The target is a TP901-1 family phage major tail protein from Alphaproteobacteria, possibly a single domain of it.

Target sequence: MTAESGAGFLLKAGDGSSPENYTTLAGLRSTSMTVNAGSVDITHKGSGGWRELLGRAGVRSLSVSAAGVFMDASAETRVRQNALDGRLASYQLVFANGDSFEGRFLVTALAYAGDHDGERSYTVQLESSGPVAFSAGTTP

Starting minibinder: SNPAWLNPGAFTAEAYEEMMREVAGTDDPEVARLYRRARELLREFRRTGDEDPLLAASVVLSDMFDAMAELVAREQ

Predicted starting complex, target first:
Amino acid sequence: MTAESGAGFLLKAGDGSSPENYTTLAGLRSTSMTVNAGSVDITHKGSGGWRELLGRAGVRSLSVSAAGVFMDASAETRVRQNALDGRLASYQLVFANGDSFEGRFLVTALAYAGDHDGERSYTVQLESSGPVAFSAGTTP
Amino acid sequence: SNPAWLNPGAFTAEAYEEMMREVAGTDDPEVARLYRRARELLREFRRTGDEDPLLAASVVLSDMFDAMAELVAREQ
Repeated sequence: MTAESGAGFLLKAGDGSSPENYTTLAGLRSTSMTVNAGSVDITHKGSGGWRELLGRAGVRSLSVSAAGVFMDASAETRVRQNALDGRLASYQLVFANGDSFEGRFLVTALAYAGDHDGERSYTVQLESSGPVAFSAGTTP
Repeated sequence: SNPAWLNPGAFTAEAYEEMMREVAGTDDPEVARLYRRARELLREFRRTGDEDPLLAASVVLSDMFDAMAELVAREQ
């Protein structure tokens, strides 16, 4: 399944609290988005119910390649440090049509892509780990 | 042959930079219009800190990529 129409989204990071507090980090457009959704049990041998429920009720995995700009230097530093540390963190991707994905992701790449009219642009790659909650948008 | 940025499996910063250079060099009025609109939205975002124009710019940039891809397809 490919990305939603328009491909533009906000990347938001959670603080790990319950409930999560999300802060916008970047405005991005997806260039490649792979959604693996289905009921196939991908857990092998002694898995908990989480994998079985995801296979029947939600998105199994999400891989995203995207490009865009960060809100500010603090947001860029946060994502860069997560990438350097290999740190799995909570993110929410909110698309213009209101669709959203929420889960734990690894930042597998972050690269400076150039300065365009005074605006620094970056490419980013995200790979989910564990459950990804999808919410369909009802309004833009 | 097709530019690297049209390859769905080959997303890199270099491919994105190549696409942006092609946008900057094009005379196509629709691509130029979309780029200017995205730039205006990014300036508004930087002036206000409002995420709404940032999201809108990302959508307009997606429209611009589509327009650029169509232009490249016509020239092949």

Every structure and binding outcome here is a computed prediction, with no measurement behind it.

The first mutant, L6A, shortens a binder loop residue, Leu6, that has no steady contact with the target. In what direction, if any, would L6A move predicted binding?

Result: It stays about where it is. Ala6 makes no steady contact either, so this side chain seems to matter little, although binder Tyr16 now touches target Arg29. The starting design remains the current lead, on which each mutant is built until a better one replaces it.

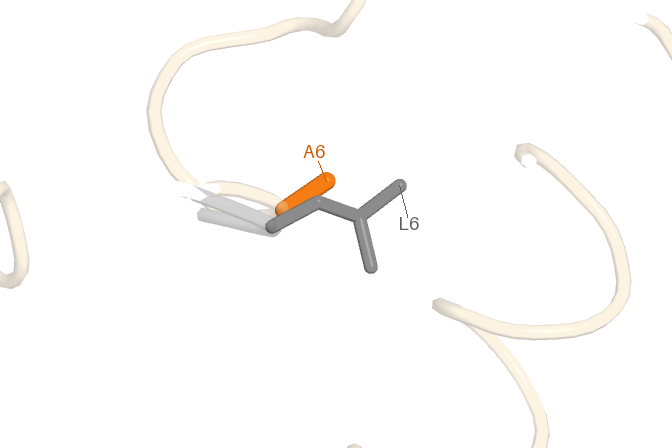
L6A, with no target residue near enough to draw; close-ups show the old side chain in gray, the new one in orange and target residues in blue. The close-ups each come from a single predicted structure, whose polar contacts are dashed; the discussion ignores those that don't recur across predictions.

Glu51, on the binder's third helix, forms a salt bridge with target Lys12, hydrogen-bonds to Thr24 and lies against Leu10. Might the E51Q variant be expected to bind more poorly?

Result: Yes, much poorer binding is expected, and no reliable pose emerges. Glutamine keeps the shape of glutamate and can still hydrogen-bond, so the missing negative charge opposite Lys12 is the likely cause.

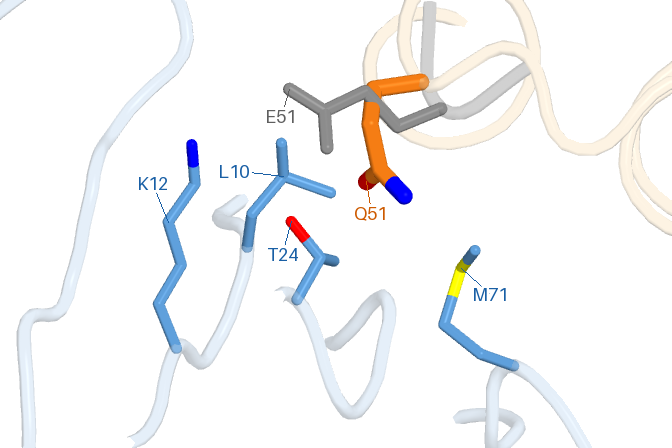
E51Q overlaid on the current lead's pose, with target Leu10, Lys12, Thr24 and Met71.

Binder Tyr16, on the first helix, covers target Ala67 and Ala113, while binder Phe65, on the third, rests against target Arg29. After Y16L+F65Y, how well does this binder bind?

Result: Probably far less well than before. The model cannot place it with confidence, and this mutant alone cannot tell us which substitution is responsible.

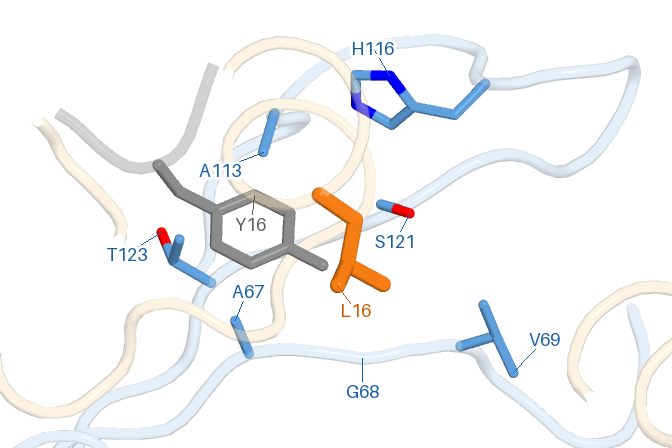
Y16L from the double mutant, overlaid on the current lead's pose near target Ala67, Ala113, His116, Ser121 and Thr123.

Leu55, on the binder's third helix, sits on a hydrophobic patch formed by target Phe9, Leu10 and Ala96. Which way, if any, would L55V move predicted binding?

Result: Sharply downward, with no dependable pose. Valine is also hydrophobic, but it is shorter and branches close to the backbone, so it probably cannot fill the same space.

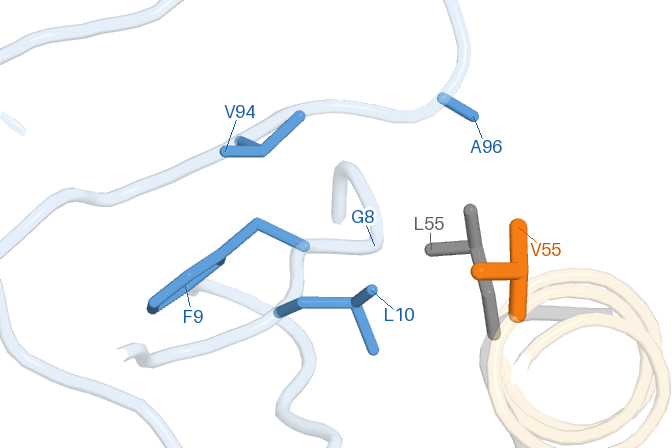
L55V beside target Gly8, Phe9, Leu10, Val94 and Ala96.

L55A replaces the same leucine with a residue that favors helices and carries only a methyl group. Might this variant be expected to bind more poorly?

Result: Yes, far more poorly, and again the pose is uncertain. Since alanine suits a helix well, lost hydrophobic reach explains both substitutions better than a disturbed backbone does.

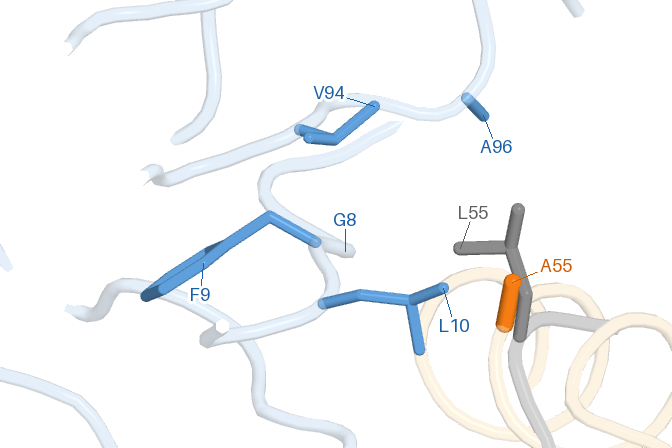
L55A beside target Gly8, Phe9, Leu10, Val94 and Ala96.

E51R puts a long, positive side chain where binder Glu51 pairs with target Lys12 and Thr24. After this substitution, how well does the binder bind?

Result: Probably much less well, with no convincing placement on the target. Arginine removes the salt bridge and would likely repel Lys12, consistent with the glutamine result.

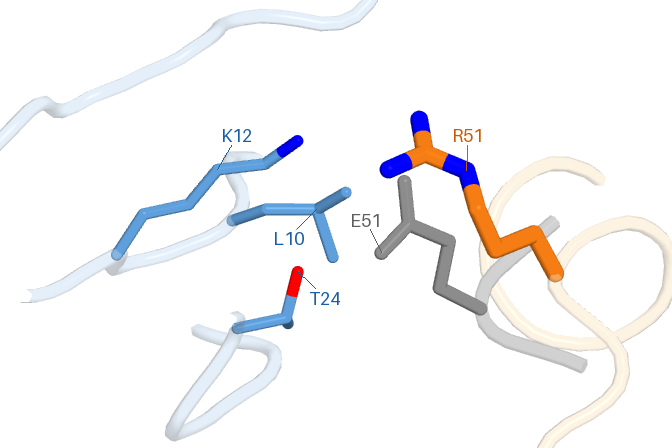
E51R overlaid on the current lead's pose, with target Leu10, Lys12 and Thr24.

Ser58, on the binder's third helix, hydrogen-bonds to the backbone of Leu28 in a target strand. In what direction, if any, would S58N move predicted binding?

Result: Steeply downward, and the model finds no trustworthy pose. Asparagine can also hydrogen-bond, but a position this near the target's backbone may have room only for something as small as serine.

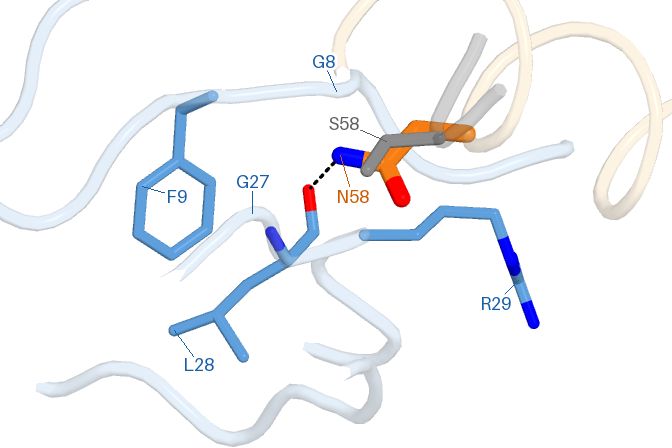
S58N among target Gly8, Phe9, Gly27, Leu28 and Arg29.

Its neighbor in the binder, Val59, only grazes target Gly8 and Ala96. Might the V59E variant be expected to bind more poorly?

Result: Yes, poorer binding is expected. Glu59 hydrogen-bonds to the Gly8 backbone and leans on Ala96, but binder Tyr35 loses its hold on target Asp117. That loss, or the cost of partly burying a charge, may outweigh the new bond.

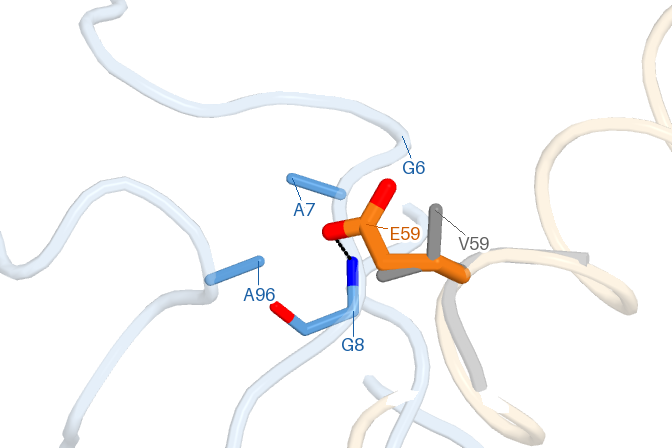
V59E near target Gly6, Ala7, Gly8 and Ala96.

Now Y16L comes alone, replacing the binder ring that covers target Ala67 and Ala113. After Y16L, how well does this binder bind?

Result: Probably far less well than before, with no settled pose. This substitution is enough to account for the earlier double mutant, leaving the effect of F65Y unknown. Leucine may lack the reach or the polar tip that this site favors.

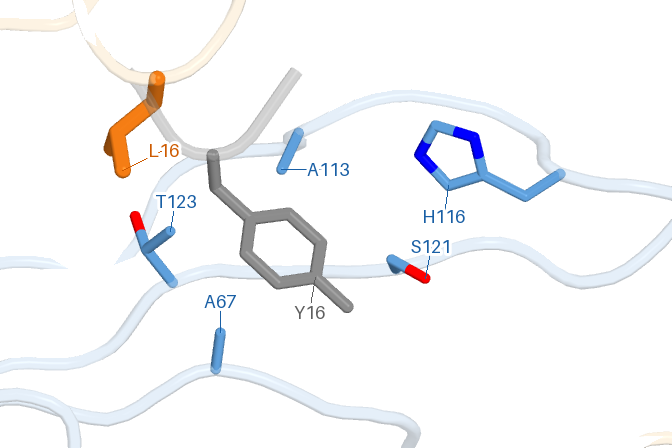
Y16L overlaid on the current lead's pose, with target Ala67, Ala113, His116, Ser121 and Thr123.

Met19, on the binder's first helix, makes no steady contact with the target. Which way, if any, would M19F move predicted binding?

Result: Upward, and this mutant becomes the current lead. Phe19 has no steady target contact either. Elsewhere, binder Ser58 settles against target Gly8 and Leu28, and binder Leu61 against Arg29, while Tyr35 packs less closely on Asp117. The ring may adjust how the binder's helices fit together, though the contacts do not establish that.

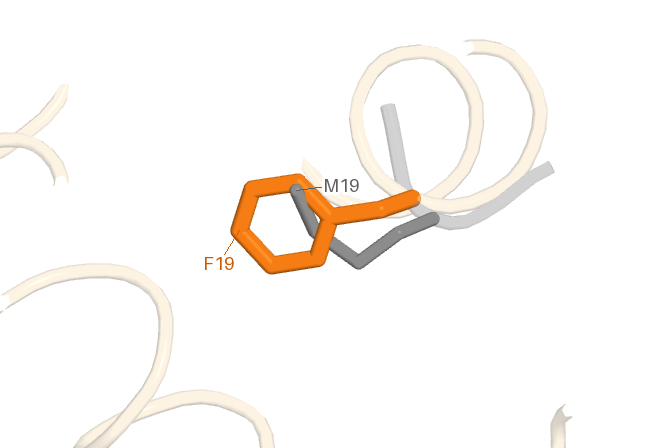
M19F, with no target residue near enough to draw.

In the current lead, binder Tyr16 touches target Ala67, Ala113 and Ser121, and Leu61, on the third helix, lies against target Arg29. Might the Y16Q+L61E variant be expected to bind more poorly?

Result: No; it should bind better, and both substitutions join M19F in the current lead. Gln16 hydrogen-bonds to Arg29 and Ser121 while packing against Ala67, Ala113 and Thr123. Glu61 only brushes Arg29, though its charge could complement the arginine.

Elsewhere, binder Arg39 trades its salt bridge with Asp117 for a hydrogen bond to the His116 backbone, and binder Val59 and Ser62 close onto target Gly8 and Ala7. Glutamine's polar tip offers what leucine could not, but neither substitution is tested alone, so the gain belongs to the pair.

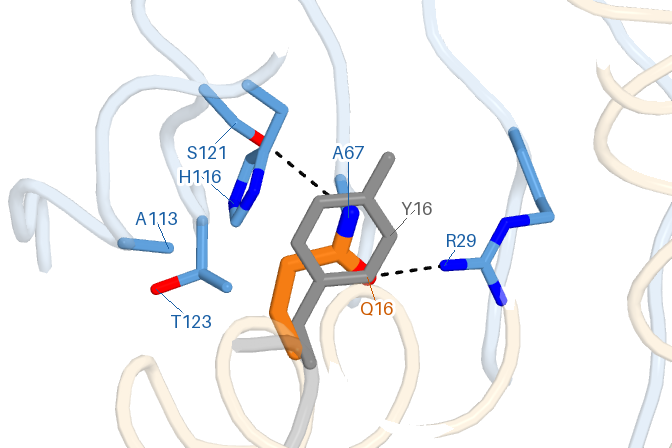
Y16Q from the double mutant, with target Arg29, Ala67, Ala113, His116, Ser121 and Thr123.

Leu54, on the binder's third helix, nestles against target Leu10, Gly27 and Met71. After L54V, how well does this binder bind?

Result: Probably about as well as before, so the current lead stands. Val54 makes only light contact with those residues and Val69. Binder Ser58 gains a hydrogen bond to the Gly27 backbone, perhaps offsetting the looser fit and the lost packing of Val59 and Ser62.

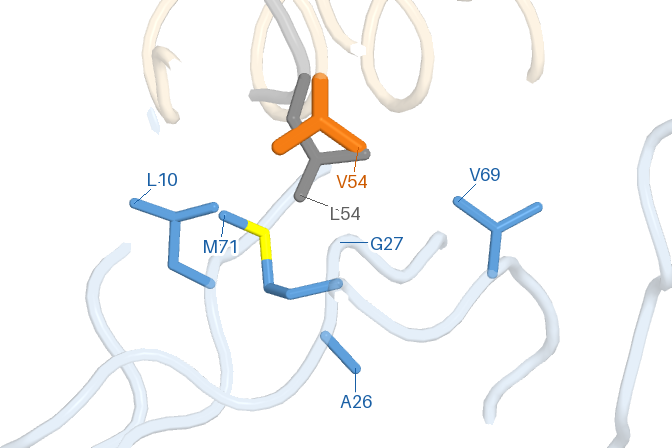
L54V near target Leu10, Ala26, Gly27, Val69 and Met71.

L54Y puts an aromatic ring into that same space between target Leu10, Gly27 and Met71. In what direction, if any, would it move predicted binding?

Result: Far downward, with no credible pose. The site tolerates a smaller aliphatic residue, so tyrosine is probably too bulky, and its hydroxyl may lack a partner.

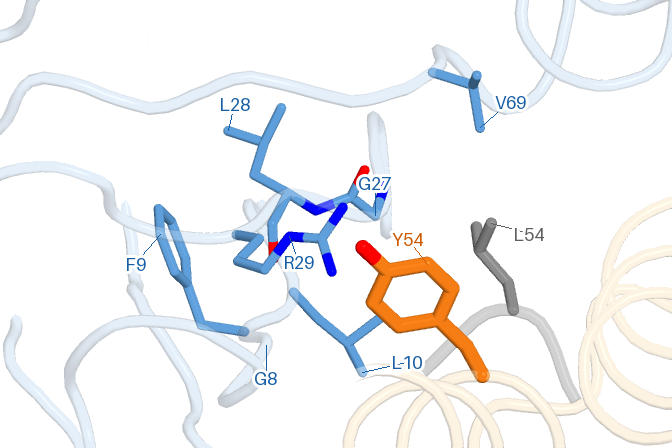
L54Y among target Gly8, Phe9, Leu10, Gly27, Leu28, Arg29 and Val69.

Binder Val59 now rests on target Gly8. Might the V59F variant be expected to bind more poorly?

Result: Yes, much poorer binding is expected. Despite its size, Phe59 hardly reaches Gly8. With glutamate also predicted to do worse here, the position appears to prefer a compact side chain.

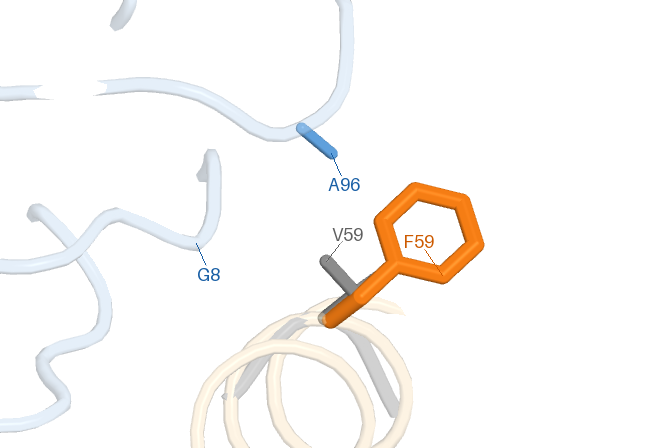
V59F beside target Gly8 and Ala96.

Binder Glu51 still pairs with target Lys12 and Thr24 and lies against the hydrophobic Leu10. After E51I, how well does this binder bind?

Result: Probably far less well, and its placement is unresolved. Isoleucine could suit Leu10, but it supplies neither the salt bridge nor the hydrogen bond. Like glutamine and arginine, it points to a need for negative charge.

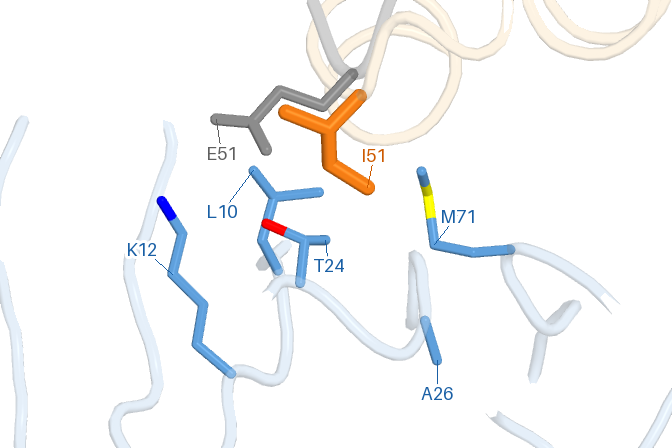
E51I overlaid on the current lead's pose, with target Leu10, Lys12, Thr24, Ala26 and Met71.

Arg39, on the binder's second helix, hydrogen-bonds to the target's His116 backbone and touches Asp117, while binder Leu55 covers Phe9, Leu10 and Ala96. Which way, if any, would R39Q+L55V move predicted binding?

Result: Strongly downward. Gln39 still touches Asp117 but loses the backbone bond, and Val55 no longer reaches Phe9. Binder Arg46 also loses its bonds to the backbone of target Phe70 and Met71, and Ser62 slips off Ala7. L55V was damaging alone in the starting design, so it could explain the drop, and the share of R39Q is unclear.

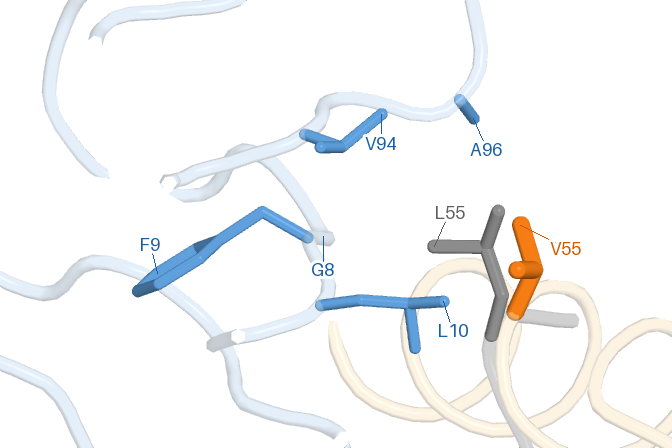
L55V from the double mutant, beside target Gly8, Phe9, Leu10, Val94 and Ala96.

Tyr35, also on the binder's second helix, hydrogen-bonds to Asp117 in a target loop. Might the Y35F variant, which lacks the hydroxyl, be expected to bind more poorly?

Result: Yes, far more poorly. Phe35 lies against His116 and Asp117 but cannot make the bond. Binder Arg39 returns to its salt bridge with Asp117, and Phe11 and Ser58 gain contacts, yet Arg39 and Arg46 both lose their bonds to the target's backbone. The hydroxyl may help hold the whole helix in position.

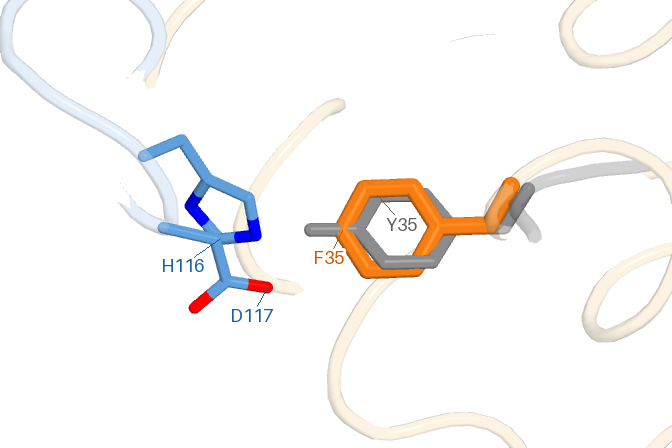
Y35F beside target His116 and Asp117.

Phe11, in a binder loop, rests on target Thr31. After F11W, how well does this binder bind?

Result: Probably about as well as before, and the substitution is not kept. Trp11 retains Thr31 and reaches Arg29, while binder Ala13 loses touch with target Ala111. There seems to be room for the larger ring but little net benefit.

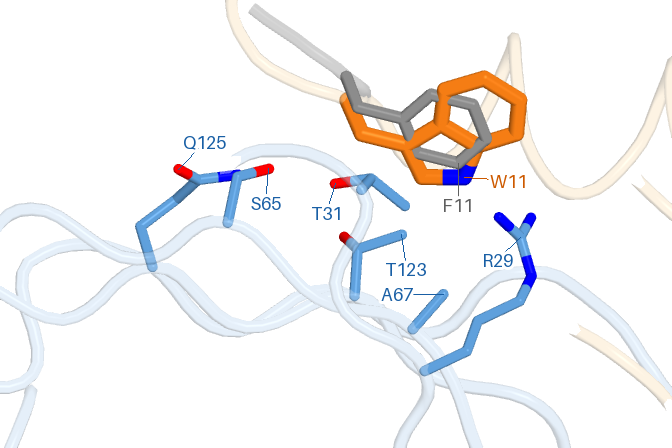
F11W near target Arg29, Thr31, Ser65, Ala67, Thr123 and Gln125.

The best design overall carries Y16Q+M19F+L61E. It is predicted to bind far better than the starting design, with a confidently modelled interface.

Final sequence: SNPAWLNPGAFTAEAQEEFMREVAGTDDPEVARLYRRARELLREFRRTGDEDPLLAASVVESDMFDAMAELVAREQ

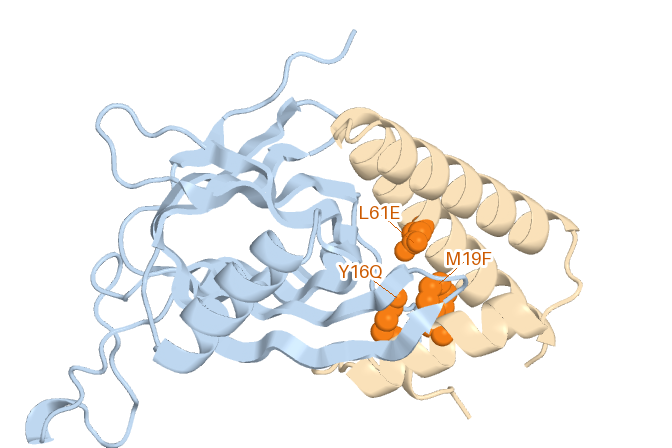
The final complex, with the target in pale blue, the binder in pale orange and the side chains that differ from the start as orange spheres.

The predictions favor a close fit between the binder's third helix and the target's strands. That means a negative charge at binder position 51 for target Lys12 and Thr24, leucine at 55 for Phe9, Leu10 and Ala96, and a small hydrogen-bonding serine at 58 for the Leu28 backbone. Position 54 accepts leucine or valine, and 59 does best with the compact valine.

On the binder's second helix, they favor keeping the Tyr35 hydroxyl for target Asp117. Arg39 and Arg46 bond to the target's backbone in the best model, though neither is changed alone. On the first helix, they favor Phe19, which seems to act indirectly, and Gln16 reaching target Arg29 and Ser121, in combination with Glu61 on the third. Binder loop positions 6 and 11 tolerate the changes tried.

The changes the predictions warn against are removing or reversing the charge at 51, shortening 55, enlarging 54, 58 or 59, putting leucine at 16 and losing the hydroxyl at 35.